The target is a bacterial DUF721 domain-containing protein. Its binding site is mostly helical, running from a proline-containing loop through a stretch of aliphatic side chains to a surface where a tryptophan sits among arginines and glutamates.

The target sequence: MSRRSPLRQPIPVGEVLQKILKPADLRLTEQRARIRWAWEQAVAEQFKAQSRLVDYQRKILWIEVPSSLWMQELQFVKPQILANLNELLGSGVVNDLRFRIGTEKQAKC

The starting design, a 70-residue minibinder: SRRAARRRFRRLYREVIRRAPPSLVMKVELLYYFMEELYDILNRSGVSDRDFYAVMNIFQASLEAIRDSL

Here is the predicted structure of the unmutated complex.
Amino acid sequence: MSRRSPLRQPIPVGEVLQKILKPADLRLTEQRARIRWAWEQAVAEQFKAQSRLVDYQRKILWIEVPSSLWMQELQFVKPQILANLNELLGSGVVNDLRFRIGTEKQAKC
Amino acid sequence: SRRAARRRFRRLYREVIRRAPPSLVMKVELLYYFMEELYDILNRSGVSDRDFYAVMNIFQASLEAIRDSL
Repeated sequence: MSRRSPLRQPIPVGEVLQKILKPADLRLTEQRARIRWAWEQAVAEQFKAQSRLVDYQRKILWIEVPSSLWMQELQFVKPQILANLNELLGSGVVNDLRFRIGTEKQAKC
Repeated sequence: SRRAARRRFRRLYREVIRRAPPSLVMKVELLYYFMEELYDILNRSGVSDRDFYAVMNIFQASLEAIRDSL
């Protein structure tokens, strides 16, 4: 008799993942997933298509934008985005947002 | 293919997130972003196709279980 239904429990992927990934890589993966989730909640809808979270290092999120115009727009709302991220993740997880213009220019491959 | 497995999961995610009650939205979203991060790491780490698909199939089945609970 099962007193606890597994229907709502977390994903049972830990056993498989532990055979494939080192614990540090798994922890990093979980952290990155939470940060990406938080980013999508913290950014107003009109900016989502014009921004891409590309890296997280040393508590800095790096965000790619398509132009200097969008960089200025996101810089203007940066304090609100950081406040939203701190609310979602707790303080001390993301200290800063930095923006760069995307590197997907016309360099063809 | 690995990309096809990712696309299949993403399609199911879009279906499930549309129907998810507020109590499940965060769980479904975290599952999605966890799969996305793992996709990148598994491809960079050189794991076999067998191990790759084992992970992706578990993610797919987990999301299907949530869908079926709705």

The binder's second helix lies along the target from Leu17 to Glu40, while its third helix faces target Val13, Val16, Leu17 and Ile20. All structures and binding effects described here are computed predictions, and none has been measured. Each variant is built on, and compared with, the best design so far, which I call the parent sequence.

The first swap is I58A, in the third helix, where the isoleucine rests against target Val13 and Val16. It is predicted to boost binding and is carried forward. The alanine keeps the contact with Val13, though in this model it falls short of Val16. A smaller side chain may let the helix settle more comfortably, but the contacts alone do not explain the gain.

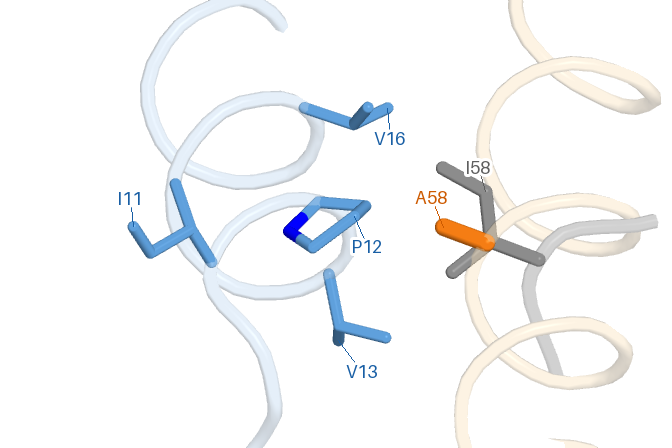
The I58A swap, with the old side chain in gray, the new one in orange, and target Ile11, Pro12, Val13 and Val16 in blue. Here and below, any dashes link polar atoms that lie close in one sampled model; the text goes by what most predictions agree on, which may be fewer bonds.

Next, M26K and S62E come together. Binder Met26, in the second helix, lies against target Trp37, and Ser62, in the third, only grazes target Pro10 and Val13. The variant outperforms in silico, so both swaps join the parent sequence. Lys26 still leans on the tryptophan, presumably through its methylene groups, and Glu62 makes fuller contact with Val13. Either swap could account for the improvement.

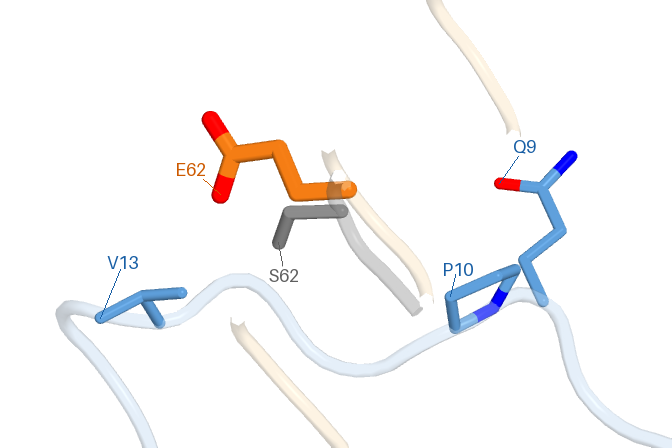
The S62E swap beside target Gln9, Pro10 and Val13.

A54V enlarges a third-helix alanine that just brushes target Val16. This is predicted to diminish binding, and the alanine stays. Valine engages Val16 no better, so it may bring the helix penalty of a beta-branched residue with nothing in return.

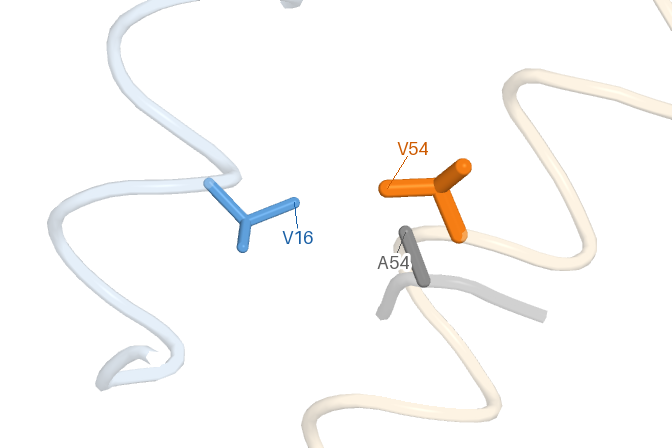
The A54V swap beside target Val16.

Another variant pairs E37Y with D51M. In the second helix, Glu37 sits against target Arg32 and Ala33 and forms salt bridges with Arg32 and Arg36. In the third, Asp51 touches target Ile20. The pair is predicted to be strongly deleterious and is dropped. The binder cannot be placed reliably on the target, which leaves no new contacts to interpret and no way to divide the blame.

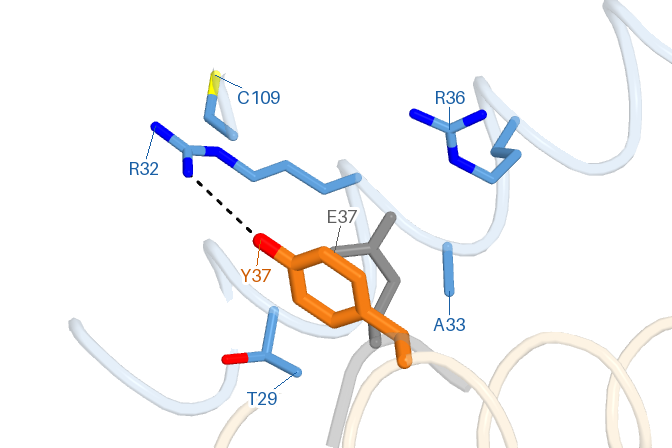
The E37Y swap with target Thr29, Arg32, Ala33 and Arg36.

L30E and A54Y alter both helices at once. Binder Leu30 lies against target Arg34 and Trp37, while Ala54 has only its glancing contact with target Val16. This variant underperforms badly in silico, and neither swap is kept. Glu30 finds no stable partner, Tyr54 reaches target Val16 and Ile20, and the binder shifts. Its Ile41 and Leu42 meet target Leu28 and Leu21, respectively, but its Lys26 leaves Trp37 and its Arg44 approaches the like charge of target Arg32. Lost hydrophobic cover at position 30, added bulk at 54, or both could be responsible.

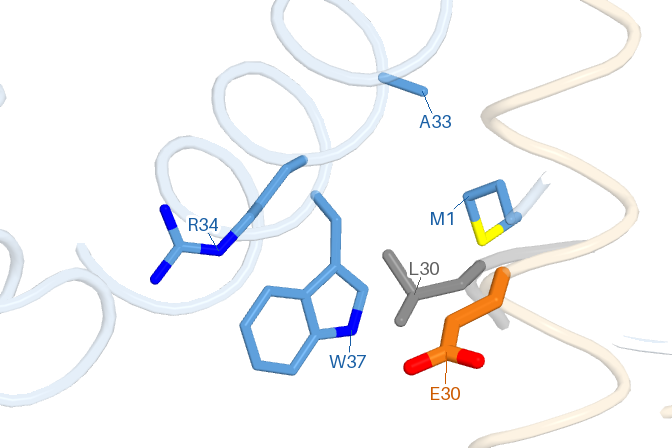
The L30E swap with target Ala33, Arg34 and Trp37.

Y33A removes a second-helix ring that spans target Ala33, Arg36, Trp37 and Glu40. Predicted binding diminishes sharply, so the tyrosine is retained. Alanine still touches Ala33, Arg36 and Trp37 but cannot reach Glu40. A methyl group covers much less of these neighbors than a ring does, which probably explains the size of the loss.

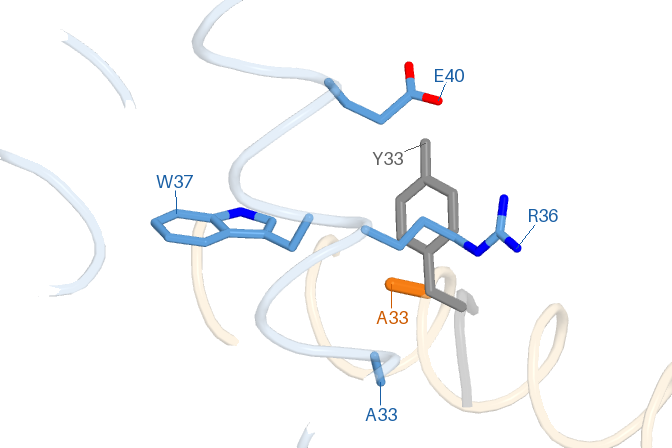
The Y33A swap with target Ala33, Arg36, Trp37 and Glu40.

One position along, F34L replaces a phenylalanine nestled among target Leu17, Leu26, Thr29, Glu30 and Ala33. The swap is predicted to be neutral, and the parent sequence is unchanged. Leucine keeps Thr29, Glu30 and Ala33 while giving up the target leucines. A fairly large aliphatic side chain apparently fills enough of this space.

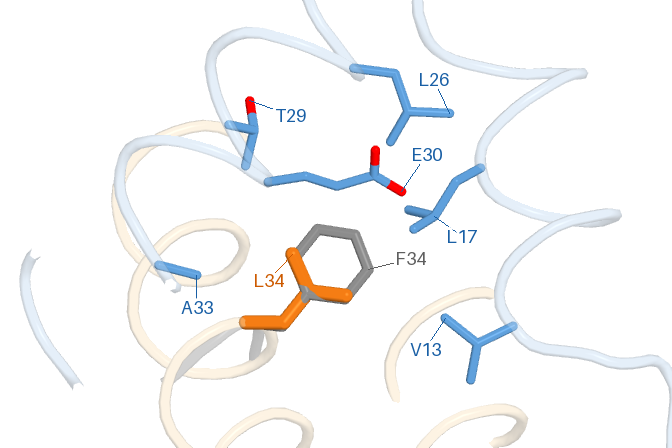
The F34L swap among target Leu17, Leu26, Thr29, Glu30 and Ala33.

L42D changes a second-helix leucine that makes only passing contact with target Ile20. In silico it underperforms by a wide margin and is set aside. The aspartate has no lasting contact with the target, but so small a change in contacts hardly explains the result. Perhaps a charge is costly in these nonpolar surroundings, or the leucine supports the binder's own fold.

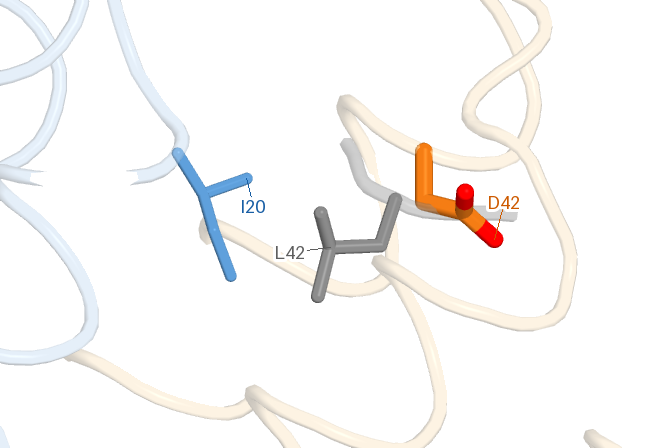
The L42D swap near target Ile20.

E37Y now appears with V47I. Binder Glu37 contacts target Ala33 and pairs with Arg32 and Arg36, while Val47, in the loop between the second and third helices, skims target Ile20. The combination is predicted to diminish binding greatly and is not adopted. Tyr37 lies against target Thr29 and Arg32 without the salt bridges, and Ile47 remains as peripheral as the valine. Suspicion falls on the tyrosine, common to both paired variants, although neither isolates it.

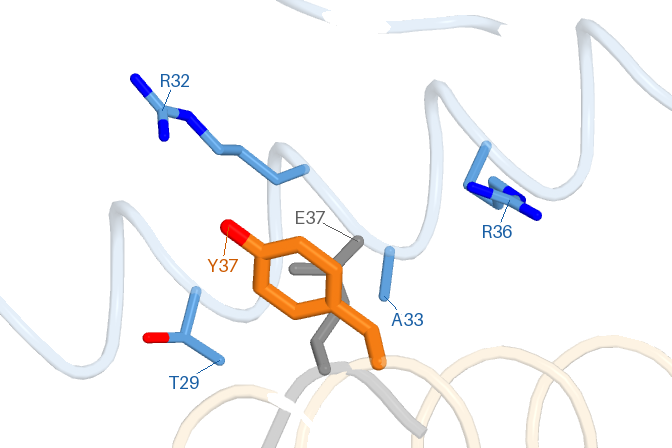
The E37Y swap beside target Thr29, Arg32, Ala33 and Arg36.

A58E and A61R put charges on the third helix. In the current parent sequence, Ala58 touches target Val13 and Val16, and Ala61 rests on target Pro10. Together the swaps are predicted to be deleterious, and both alanines remain. Glu58 still meets the valines, but Arg61 has no settled target contact and binder Glu62 comes away from Val13. Long charged side chains may fit poorly against this nonpolar stretch, though their separate effects are unknown.

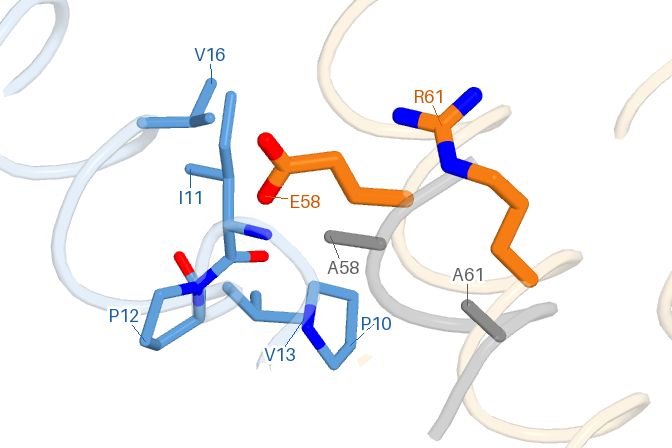
The A58E and A61R swaps with target Pro10, Ile11, Pro12, Val13 and Val16.

In the same helix, V55E replaces a valine that sits on target Leu17. The variant heavily underperforms the parent sequence in silico and is discarded. Glu55 contacts target Gly14, Val16 and Leu17 and hydrogen-bonds to their backbone, but the binder changes position. Its Phe34 loses target Leu17, its Ala58 loses Val13, and its Asp51 moves from Ile20 to Val16, while its Ile41 and Leu42 pick up Leu21 and Leu17. The new bonds probably cannot repay the cost of burying a carboxylate and disturbing the surrounding fit.

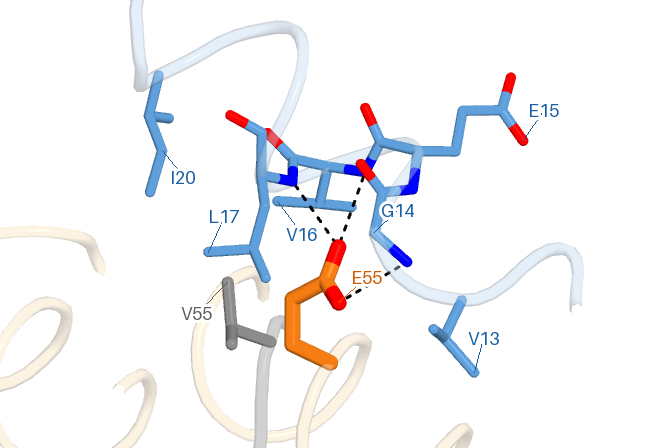
The V55E swap with target Val13, Gly14, Val16, Leu17 and Ile20.

L42G removes the binder side chain that lightly touches target Ile20. It is predicted to diminish binding, so Leu42 stays. Glycine makes no consistent target contact and may loosen the helix. The penalty is milder than with aspartate, suggesting that losing the leucine has one cost and introducing a charge adds another.

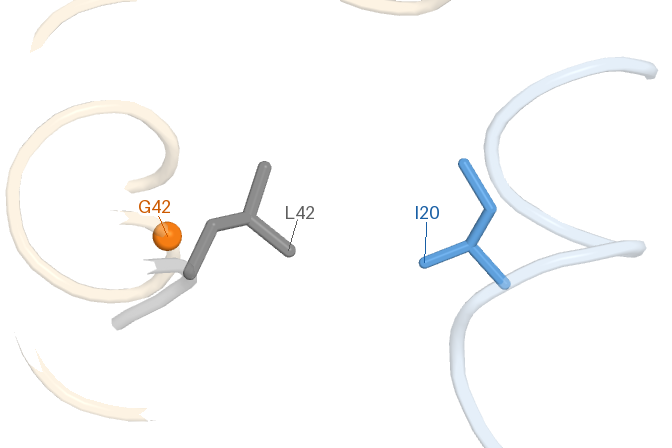
The L42G swap near target Ile20.

L38S puts a small polar residue in the second helix, where the leucine presses against target Leu17 and Thr29. This swap is predicted to be strongly beneficial and enters the parent sequence. The serine itself scarcely reaches either residue, but its neighbors rearrange. Binder Phe34 gains target Val13, Leu42 gains target Leu17, and Ile41 trades target Thr29 for Asp25, while Glu62 no longer nestles against Val13. My reading is that the leucine's bulk keeps the surrounding side chains from seating well.

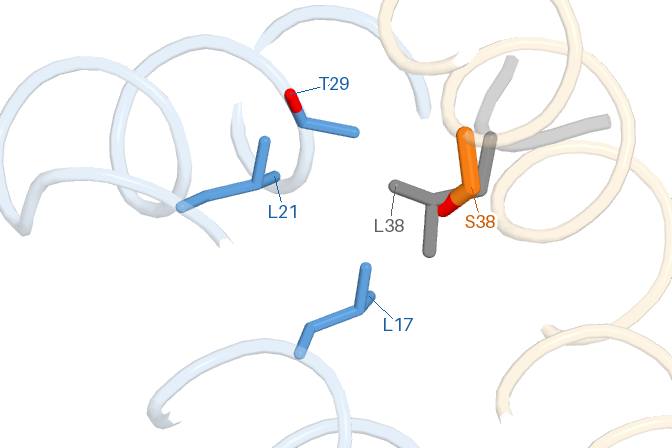
The L38S swap with target Leu17, Leu21 and Thr29.

E37W is a single swap at the glutamate, which now contacts target Arg32 and Ala33 and forms a salt bridge with Arg36. The prediction is a large loss of binding, and the swap is rejected. The new tryptophan still touches Arg32 and Ala33, and binder Val47 gains target Ile20, but the salt bridge is gone. Either the missing charge or the bulky ring could matter, and this variant alone cannot distinguish them.

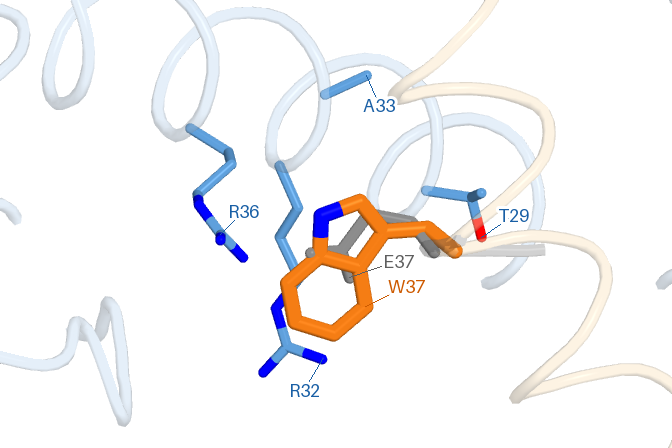
The E37W swap with target Thr29, Arg32, Ala33 and Arg36.

E29Q neutralizes a second-helix glutamate that lies against target Trp37 and hydrogen-bonds to it. Predicted binding is essentially unchanged, and the parent sequence keeps Glu29. Glutamine preserves both the packing and the hydrogen bond, so an acceptor for the indole NH seems sufficient, charged or not.

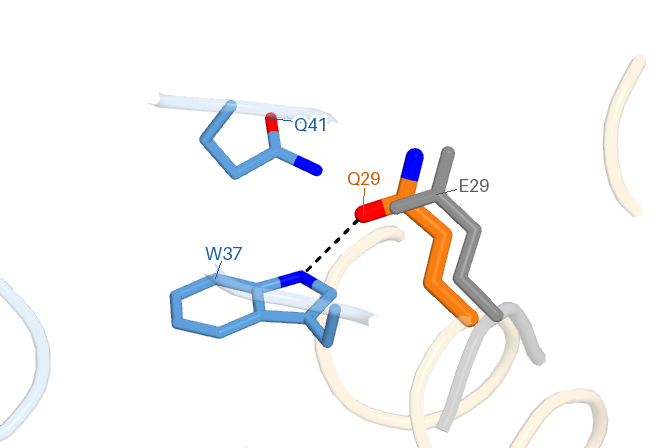
The E29Q swap beside target Trp37 and Gln41.

E37Q makes the same chemical change at the binder glutamate that touches target Arg32 and Ala33 and pairs with Arg36. The variant performs on a par with the parent sequence in silico and is not carried forward. Gln37 holds on to Arg32 and Ala33 without the salt bridge, and binder Arg44 comes near the positive charge of Arg32. The salt bridge therefore looks dispensable, which points to size or shape as the likelier problem with aromatic residues here.

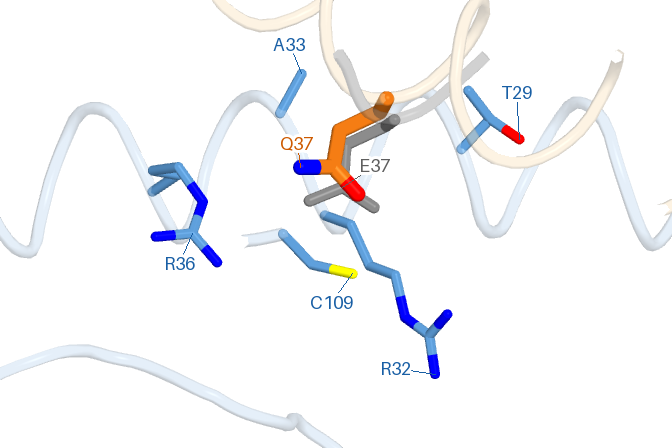
The E37Q swap with target Thr29, Arg32, Ala33 and Arg36.

Y33W is combined with A65R. Binder Tyr33 covers target Ala33, Arg36, Trp37 and Glu40, while Ala65, late in the third helix, only just reaches target Pro10. The pair is predicted to be neutral, leaving the parent sequence as it is. Trp33 covers the same residues as the tyrosine, and Arg65 merely brushes target Gln9. Either large ring appears to serve at position 33, although the swaps could be offsetting each other.

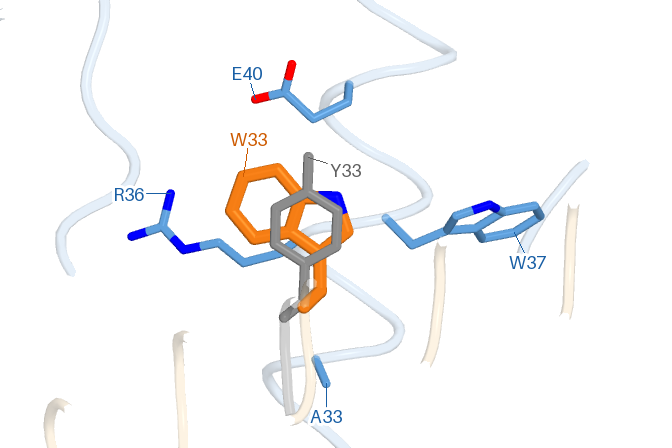
The Y33W swap with target Ala33, Arg36, Trp37 and Glu40.

F34T replaces the ring that now contacts target Val13, Leu17, Leu26, Thr29, Glu30 and Ala33. This variant underperforms in silico, and Phe34 is retained. Threonine makes only faint contact with Leu17, Thr29 and Ala33. Binder Glu37 gains target Thr29, but Leu42 loses target Leu17. Given that leucine is tolerated in an earlier parent sequence, threonine is probably too short and polar for the space.

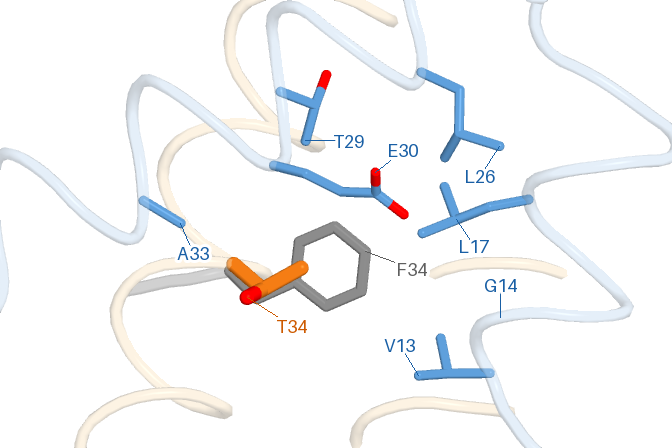
The F34T swap among target Val13, Leu17, Leu26, Thr29, Glu30 and Ala33.

F59V shrinks a third-helix phenylalanine that rests against target Val13. The swap is predicted to be highly deleterious and is left out. Val59 still touches Val13, but binder Glu62 loses the hydrogen bond it makes to that residue's backbone in the parent sequence. The ring may supply the volume needed to hold this part of the interface in register.

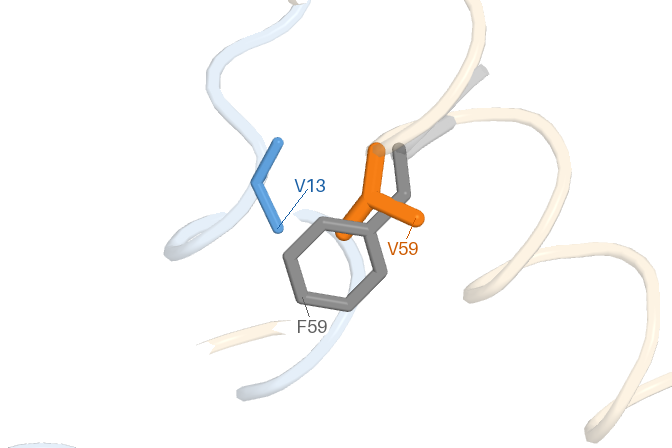
The F59V swap beside target Val13.

The best design overall carries M26K, L38S, I58A and S62E. It far outperforms the starting design in silico, and its interface is modelled with confidence.

Its sequence: SRRAARRRFRRLYREVIRRAPPSLVKKVELLYYFMEESYDILNRSGVSDRDFYAVMNAFQAELEAIRDSL

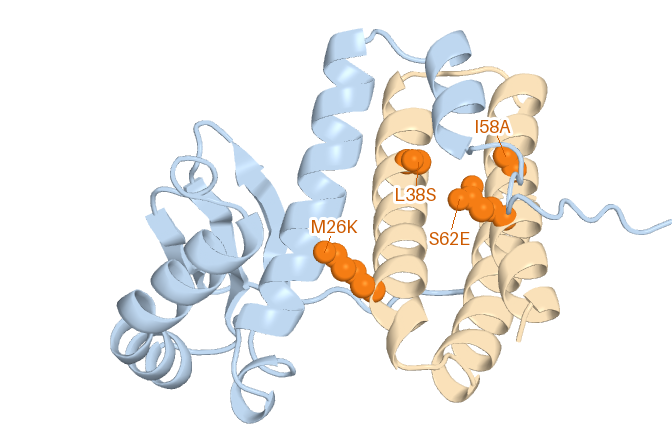
The whole final complex, with the target in pale blue, the binder in pale orange, and side chains that differ from the start as orange spheres.

Against this target, the predictions favor a pair of helices with large side chains in a few specific places. Around target Trp37 and Arg36, they favor an aromatic ring at binder position 33 and a hydrogen-bond acceptor, glutamate or glutamine, at 29. Binder Leu30 and Lys26 complete the cover of the tryptophan, though neither position is tested alone. Binder position 34 calls for a sizeable hydrophobe such as phenylalanine or leucine, and position 37 accepts glutamate or glutamine beside the target arginines.

Along the nonpolar stretch from target Val13 to Ile20, the favored binder residues are Phe59, Val55 and Leu42, with small side chains nearby: serine at 38 and alanine at 58. In the best model, binder Ile41 also meets target Leu21 and Asp25, Asp51 touches target Ile20, and Glu62 hydrogen-bonds to the backbone of target Val13.

The predictions argue against acidic residues at binder positions 42 and 55, glycine at 42, bulky aromatics at 37, enlarging Ala54, charging 58 and 61 together, and cutting the rings at 33, 34 or 59 down to small side chains. On the whole, they favor side chains of the right size and polarity for their surroundings over those that simply add a contact or a hydrogen bond.